The target is a type II toxin-antitoxin system YafO family toxin from Pseudomonadaceae.

Target sequence: MKAIVRINPRTYDSFFAPVAKQYPGLIDKLIRDFKRYVDSDRNYQPSYFGRDCPYVEPPLAYSSRLMHLHLNLSPSGFPHSKPRNDRTSDTALVYVRGELDDYQYSLLAVFHPDAHHLARDSKMMNYLARIAKDFREEY

Starting antibody Fv, numbered sequentially along each chain: VH: EVQLVESGGGLVQPGGSLRLSCAASGFSLSDYRIHWVRQAPGKGLEWVAYIRARRSRTSYADSVKGRFTISADTSKNTAYLQMNSLRAEDTAVYYCARSVYRSGFVLLYWGQGTLVTVSS VL: DIQMTQSPSSLSASVGDRVTITCRASQSIFDFLAWYQQKPGKAPKLLIYSTDDLASGVPSRFSGSRSGTDFTLTISSLQPEDFATYYCQQDYVPPFTFGQGTKVEIK

In silico complex, binder last:
Amino acid sequence: MKAIVRINPRTYDSFFAPVAKQYPGLIDKLIRDFKRYVDSDRNYQPSYFGRDCPYVEPPLAYSSRLMHLHLNLSPSGFPHSKPRNDRTSDTALVYVRGELDDYQYSLLAVFHPDAHHLARDSKMMNYLARIAKDFREEY
Amino acid sequence: EVQLVESGGGLVQPGGSLRLSCAASGFSLSDYRIHWVRQAPGKGLEWVAYIRARRSRTSYADSVKGRFTISADTSKNTAYLQMNSLRAEDTAVYYCARSVYRSGFVLLYWGQGTLVTVSS
Amino acid sequence: DIQMTQSPSSLSASVGDRVTITCRASQSIFDFLAWYQQKPGKAPKLLIYSTDDLASGVPSRFSGSRSGTDFTLTISSLQPEDFATYYCQQDYVPPFTFGQGTKVEIK
Repeated sequence: MKAIVRINPRTYDSFFAPVAKQYPGLIDKLIRDFKRYVDSDRNYQPSYFGRDCPYVEPPLAYSSRLMHLHLNLSPSGFPHSKPRNDRTSDTALVYVRGELDDYQYSLLAVFHPDAHHLARDSKMMNYLARIAKDFREEY
Repeated sequence: EVQLVESGGGLVQPGGSLRLSCAASGFSLSDYRIHWVRQAPGKGLEWVAYIRARRSRTSYADSVKGRFTISADTSKNTAYLQMNSLRAEDTAVYYCARSVYRSGFVLLYWGQGTLVTVSS
Repeated sequence: DIQMTQSPSSLSASVGDRVTITCRASQSIFDFLAWYQQKPGKAPKLLIYSTDDLASGVPSRFSGSRSGTDFTLTISSLQPEDFATYYCQQDYVPPFTFGQGTKVEIK
């Protein structure tokens, strides 16, 4: 089953529109690359994709299955010699996978720059976690 | 084998009410969204509403909000569209449809439609 | 609400012609666009979803494409059974609006 990757319409203005202005064409490229990445069971990895893991805090982010994928937006991406779990950066794609339809994905945000600082903002993370929960109840 | 059959259409006066039924077979209504789409005579298609019976999630077009209520009875594998405060512009063939995917909005299976005429 | 503007409203073409129908969204819907065919007295039939994915059993002469918010349905070689009205629909956000339709007449 081919993945269906949806930019979340509730988060686009706050969490995608700014980075889309800074990096024209990035959002369309990210959708295409993310589809191929998950369709290949993560065996296909673009050079700018890195560590991919769940958020473990706040508790609602963890229970809502909120995920983050590190991105390196420099021209060369991550070094090929670096192991996947060591490919970390201050840019992250925040996403969630569907519950009933596990080929459905909602892309919720690009944190850029200072992704680790943004991830410590409990109000913002709880907001994204509630949207992730709503997506999993719908999908 | 997936089948949707609409019923309950007819002639009704403005301000009146009517309830449409969408009987489903070949799949469980609890697993898919059911949509209603209408088409006025000689006009285009207009999306009306959907229901996902699991968790009773609904959505409506602005043109019918507050007047129409979509519901489902999973024990009868049937969805319903309760139409109140009917207006002449509600005159249309009403289709029910099921999505391609359990949680999708792309409509693969359609009923044959039922005509609602709102006229004095 | 996202408006879907179809053009042309109608066209006439001969068997074998290449036919294109366009649909413009009033804002970004990414790839969340479907095409339906409807013949007189019948329910709509899904042709294409996700911009360019053919539904099961749909002939390969049908194709879809996107440039920004402009979407195109192409019939590469029109057949007599393709006489119908065609609708686009966005499925990105509710309300899931349709275009006004394009009637294809074969001459």

All structures and outcomes here are computed rather than measured, with each mutation's effect inferred from a prediction of the interface.

## Round 1: light D91Y

Light Asp91, in CDR-L3, hydrogen-bonds to target Arg6 through its backbone. Computationally, the binder carrying D91Y binds comparably to the starting design, which remains the baseline. Tyr91 keeps the same bond, and a main-chain contact plausibly depends little on the side chain.

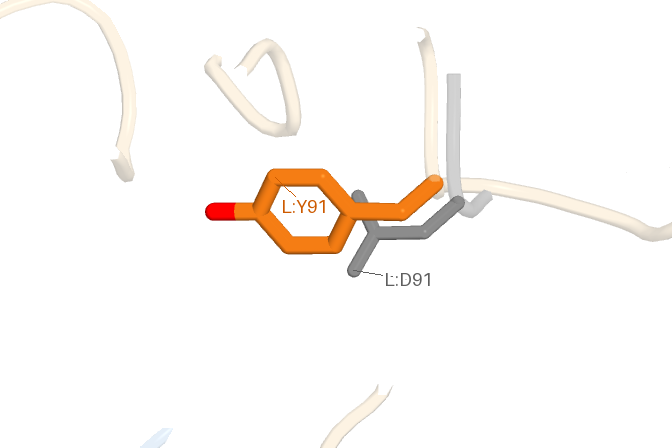
Light D91Y, with no target residue near enough to draw; close-ups show old side chains in gray, new ones in orange and target residues in blue. The close-ups each come from a single predicted structure, whose polar contacts are dashed; a bond that most other predictions lack is treated as absent in the text.

## Round 2: light F30Y/F32Y/D53E

In CDR-L1, Phe30 rests against target Ile7, Tyr12, Ile27 and Ile31, and Phe32 against target Ile4 and Arg6. Asp53, in CDR-L2, grazes target Lys2. The predicted affinity conferred by F30Y/F32Y/D53E trails far behind the baseline's, and the mutations are dropped. The variant cannot be placed reliably on the target. Adding hydroxyls to largely nonpolar contacts may be costly, but no single mutation can be blamed.

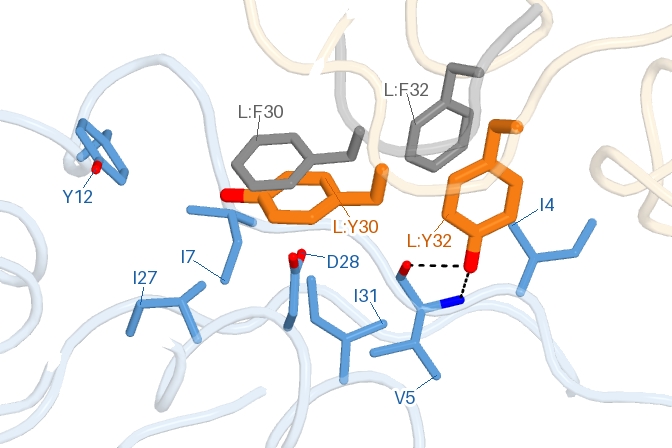
Light F30Y/F32Y with target Ile4, Ile7, Tyr12, Ile27 and Ile31.

## Round 3: light Y92H

Light Tyr92, in CDR-L3, lies against target Arg6, Ile7 and Pro9. Its backbone hydrogen-bonds to Arg6, and its side chain to the Ile7 backbone. Y92H makes predicted binding much weaker and is discarded. No dependable pose emerges. Histidine is shorter and more polar, and probably cannot reproduce tyrosine's combination of packing and reach.

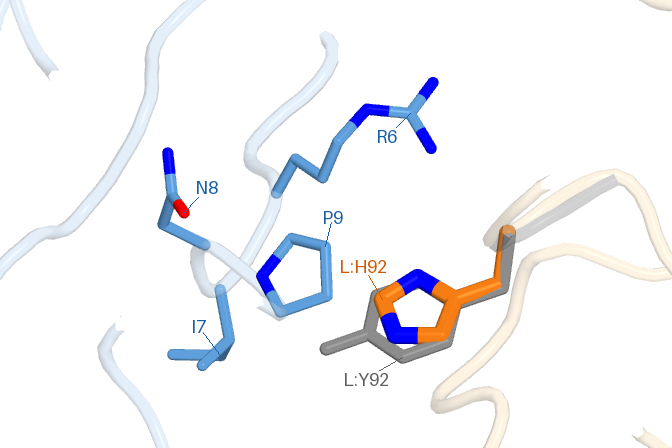
Light Y92H, laid onto the earlier design's pose, with target Arg6, Ile7, Asn8 and Pro9.

## Round 4: light F30W

Light Phe30 occupies the hydrophobic patch formed by target Ile7, Tyr12, Ile27 and Ile31. In the model, the binder carrying F30W binds more favorably than the baseline and replaces it. Trp30 keeps these contacts and extends to target Asp28, while light Asp31 gains a salt bridge to target Lys35. The larger indole may cover the patch more fully.

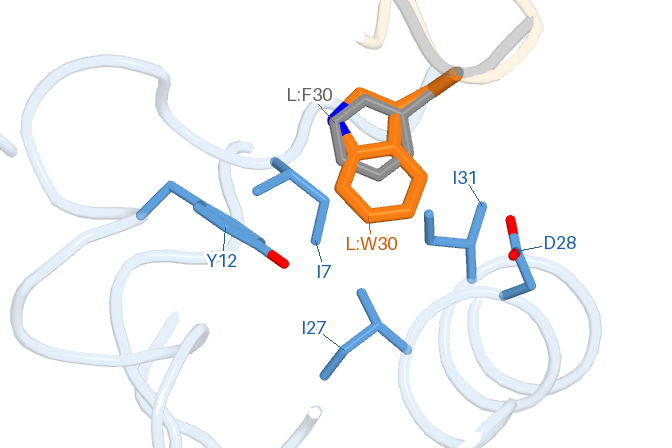
Light F30W with target Ile7, Tyr12, Ile27, Asp28 and Ile31.

## Round 5: heavy G104P/F105Y

In CDR-H3, Gly104 brushes target Gln104, and Phe105 sits against target Arg6 and Tyr139. The computed affinity conferred by G104P/F105Y exceeds that of the baseline, and both mutations are carried forward. Tyr105 retains the ring contacts and adds hydrogen bonds to target Glu138 and Tyr139. Pro104 makes only light contact, and heavy Arg55 shifts from target Glu137 to Leu100. The hydroxyl may anchor the target's C-terminus and proline may stiffen the loop, but their contributions are not separated.

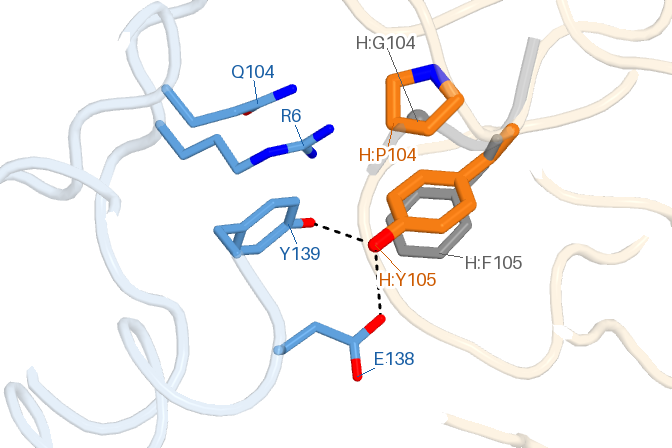
Heavy G104P/F105Y with target Arg6, Gln104, Glu138 and Tyr139.

## Round 6: heavy R55N

Heavy Arg55, in CDR-H2, forms a salt bridge with target Glu99 and leans on Leu100. R55N leaves predicted binding about the same, so the baseline stands. Asn55 instead hydrogen-bonds to the backbone of target Glu137, a contact that heavy Arg52 loses. The salt bridge appears dispensable, at least when another polar contact replaces it.

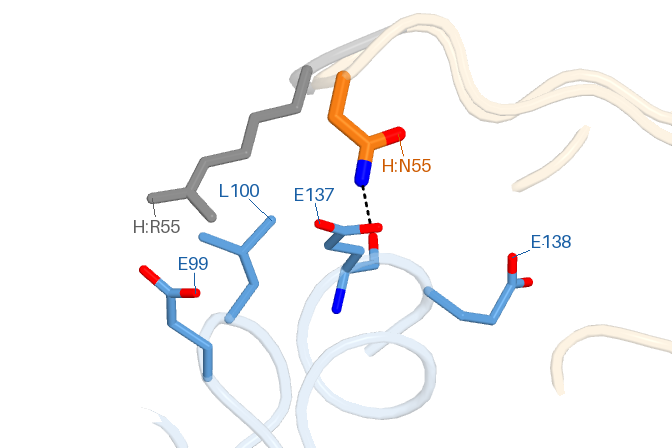
Heavy R55N with target Glu99, Leu100, Glu137 and Glu138.

## Round 7: light W30F

Light Trp30 covers target Ile7, Tyr12, Ile27, Asp28 and Ile31. Computationally, the binder carrying the reversion W30F binds comparably to the baseline, and Trp30 is retained. Phe30 loses target Ile27 and Asp28, but contacts appear elsewhere, including a salt bridge from light Asp53 to target Lys2. These may compensate. Either way, the advantage of tryptophan in round 4 is not evident in this background.

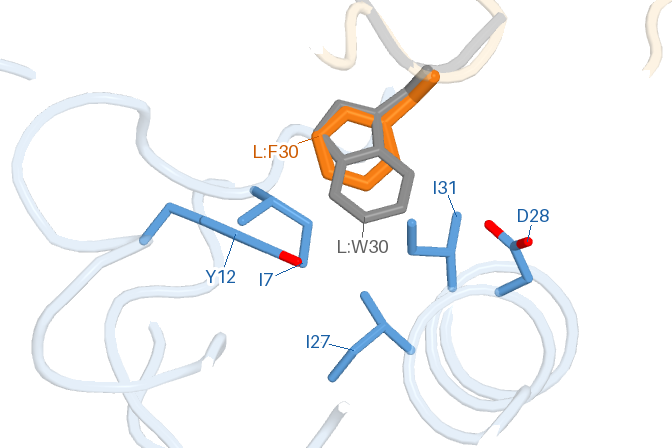
Light W30F with target Ile7, Tyr12, Ile27, Asp28 and Ile31.

## Round 8: heavy R57Y/R102S and light Y92D

Heavy Arg57, in CDR-H2, touches target Glu137 and forms a salt bridge with Glu138. Heavy Arg102, in CDR-H3, contacts target Met1 and Tyr103, while light Tyr92 engages target Arg6, Ile7 and Pro9. The modelled affinity conferred by these mutations falls far below the baseline's, and none is kept. The complex has no reliable arrangement. Losing Tyr92 could suffice, given round 3, although removing a positive charge beside the target's glutamates may also contribute.

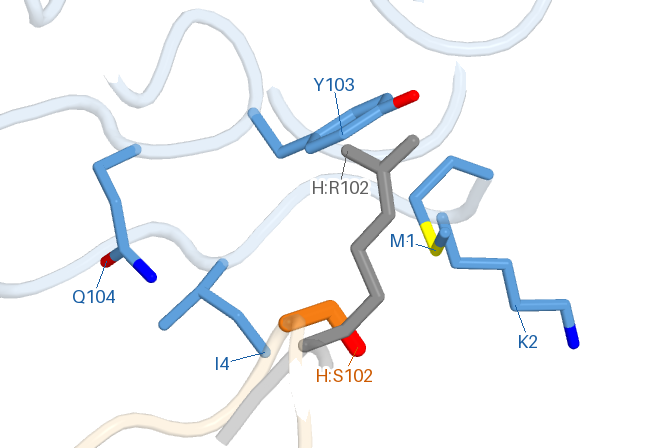
Heavy R102S with target Met1, Lys2, Ile4, Tyr103 and Gln104.

## Round 9: heavy Y105L

Heavy Tyr105 lies against target Arg6 and Tyr139 and hydrogen-bonds to Glu138 and Tyr139. Y105L makes predicted binding much weaker and is not adopted. Leu105 only skims target Arg6, and both the hydrogen bonds and the Tyr139 contact disappear. Because phenylalanine also makes the ring contacts, the site probably needs a flat aromatic surface that leucine cannot supply.

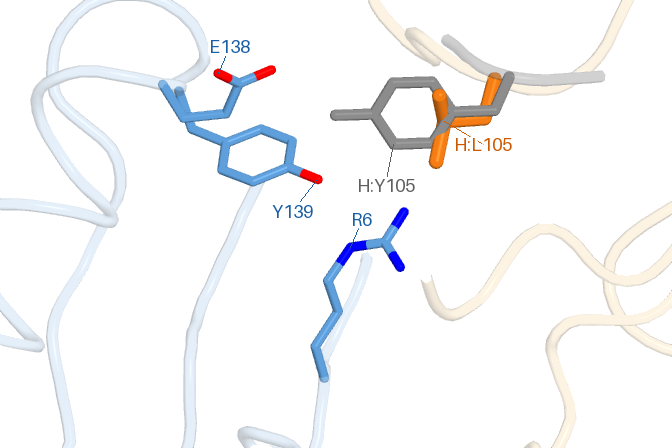
Heavy Y105L with target Arg6, Glu138 and Tyr139.

## Round 10: light Y92I

Light Tyr92 hydrogen-bonds to target Arg6 and the Ile7 backbone and rests on Pro9. In the model, the binder carrying Y92I binds far less favorably than the baseline, which is unchanged. Ile92 keeps only the Pro9 contact, and the salt bridge from heavy Arg57 to target Glu138 is also lost. Together with the histidine result, this suggests that neither hydrophobic bulk nor a smaller ring substitutes for tyrosine.

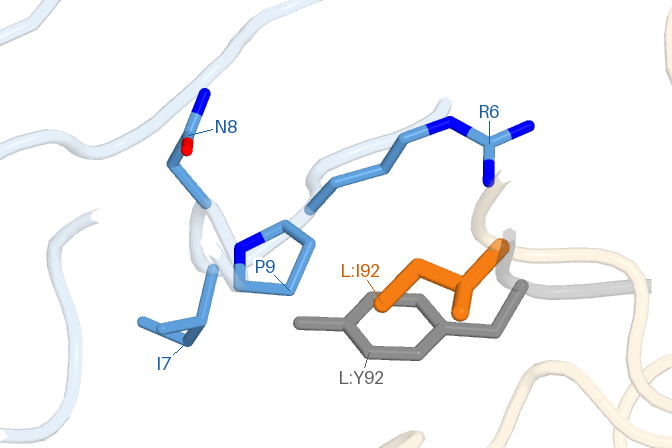
Light Y92I with target Arg6, Ile7, Asn8 and Pro9.

## Round 11: light F32N

Light Phe32 lies across Ile4 and Arg6 in a target strand. The predicted affinity conferred by F32N trails that of the baseline, so Phe32 stays. Asn32 hydrogen-bonds to target Arg6, and light Asp91 gains a salt bridge and a backbone hydrogen bond to that residue. These polar contacts apparently do not repay the loss of the ring's packing.

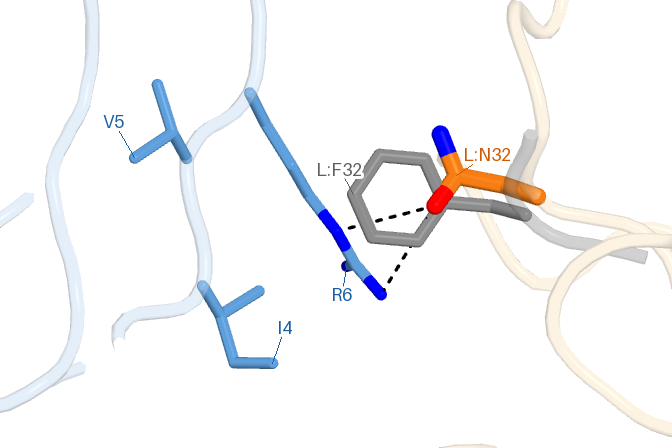
Light F32N with target Ile4, Val5 and Arg6.

## Round 12: heavy P104I and light F32Y

Heavy Pro104 lightly touches target Arg6, Gln104 and Tyr139, and light Phe32 contacts target Ile4 and Arg6. Together, P104I and F32Y make computed binding much weaker, and both are dropped. No trustworthy pose is obtained. F32Y also appears in round 2, hinting that its hydroxyl is poorly accommodated. It is never tested alone, however, and replacing proline could reshape CDR-H3.

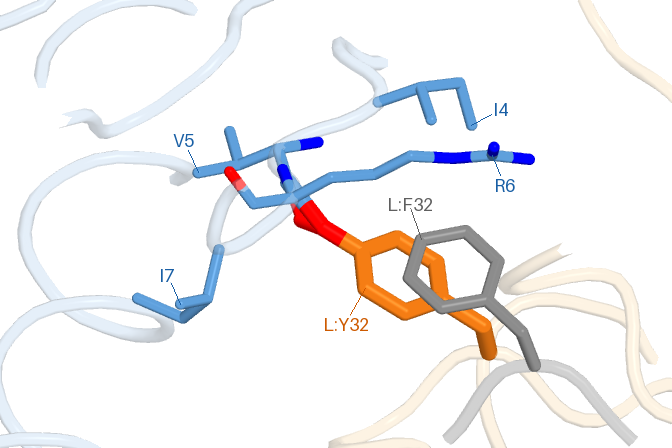
Light F32Y with target Ile4, Val5, Arg6 and Ile7.

## Round 13: heavy Y101K/R102H and light V93T

In CDR-H3, Tyr101 grazes target Tyr103, and Arg102 contacts target Met1 and Tyr103. Light Val93, in CDR-L3, rests on target Pro9. Computationally, the binder carrying these mutations binds more favorably than the baseline and succeeds it. His102 fits against target Asp101 and Tyr103, hydrogen-bonding to Asp101 and, through its own backbone, to Gln104. Heavy Lys101 and light Thr93 make only slight contact, while heavy Arg54 regains target Leu100. The compact, polar histidine ring may suit this loop, although no variant isolates its effect.

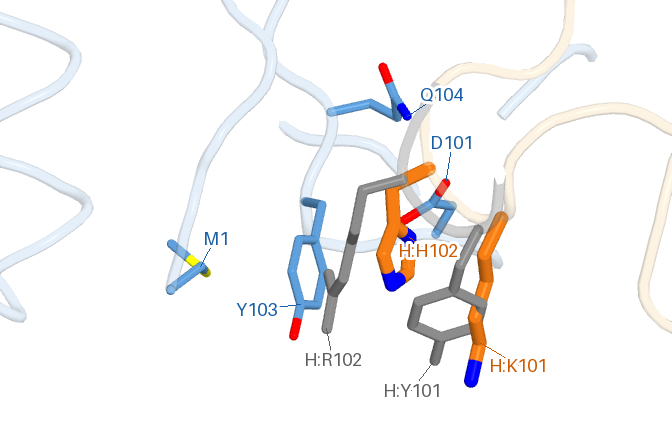
Heavy Y101K/R102H with target Met1, Asp101, Tyr103 and Gln104.

## Round 14: heavy R52Y/K101E

Heavy Arg52, in CDR-H2, hydrogen-bonds to the backbones of target Glu137 and Glu138, and heavy Lys101 brushes target Asp101. The predicted affinity conferred by R52Y/K101E trails that of the baseline, and the pair is discarded. Tyr52 merely skims target Leu100 and Glu138, and Glu101 has no persistent contact. Heavy Arg55 picks up backbone bonds to target Arg136 and Glu137, apparently without compensating. Both mutations make the binder less positive near acidic target residues, so either could be responsible.

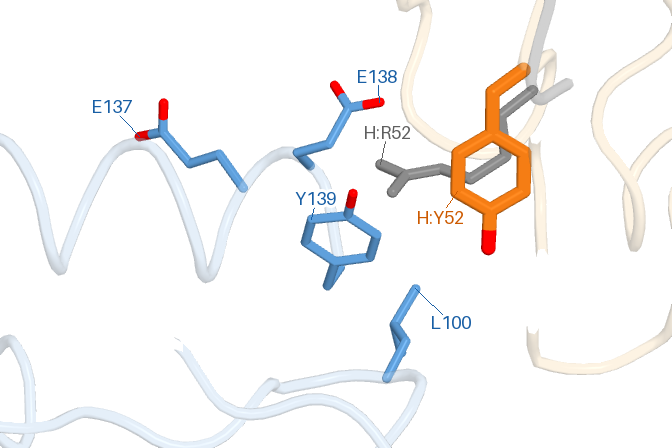
Heavy R52Y with target Leu100, Glu137, Glu138 and Tyr139.

## Final design and target preferences

The best design carries heavy Y101K/R102H/G104P/F105Y and light F30W/V93T. It is predicted to bind much more strongly than the starting design, with a confidently modelled interface.

Final sequence: VH: EVQLVESGGGLVQPGGSLRLSCAASGFSLSDYRIHWVRQAPGKGLEWVAYIRARRSRTSYADSVKGRFTISADTSKNTAYLQMNSLRAEDTAVYYCARSVKHSPYVLLYWGQGTLVTVSS VL: DIQMTQSPSSLSASVGDRVTITCRASQSIWDFLAWYQQKPGKAPKLLIYSTDDLASGVPSRFSGSRSGTDFTLTISSLQPEDFATYYCQQDYTPPFTFGQGTKVEIK

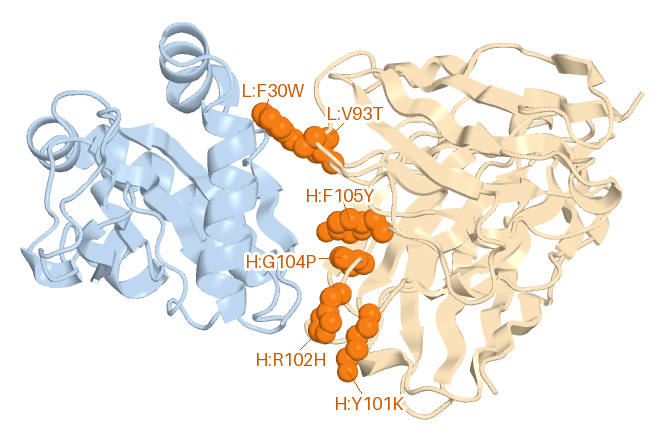
The final complex, with the target in pale blue, the binder in pale orange and side chains that differ from the start as orange spheres.

On the light chain, the predictions favor aromatic side chains. Position 30 suits tryptophan or phenylalanine over target Ile7, Tyr12, Ile27 and Ile31, with framework Arg66 pairing with target Asp28 nearby. Position 32 prefers phenylalanine against target Ile4 and Arg6. Position 92 prefers tyrosine, which combines packing at target Pro9 with a hydrogen bond to the Ile7 backbone.

On the heavy chain, they favor hydrogen-bond donors and positive charge around the target's acidic C-terminal end, where Arg33, Tyr50, Arg52 and Arg57 converge on target Glu138. Tyr105, preceded by Pro104, engages target Glu138 and Tyr139, and His102 meets target Asp101, Tyr103 and Gln104. Support for these heavy-chain choices comes mostly from combined mutations or modelled contacts. Heavy 55 tolerates asparagine, and light 91 tolerates tyrosine.

The predictions argue against replacing light Tyr92, putting leucine at heavy 105, or exchanging light Phe32 for a small polar residue. More tentatively, they disfavor tyrosine at light 32 and the loss of positive charge at heavy 52, 57 or 101.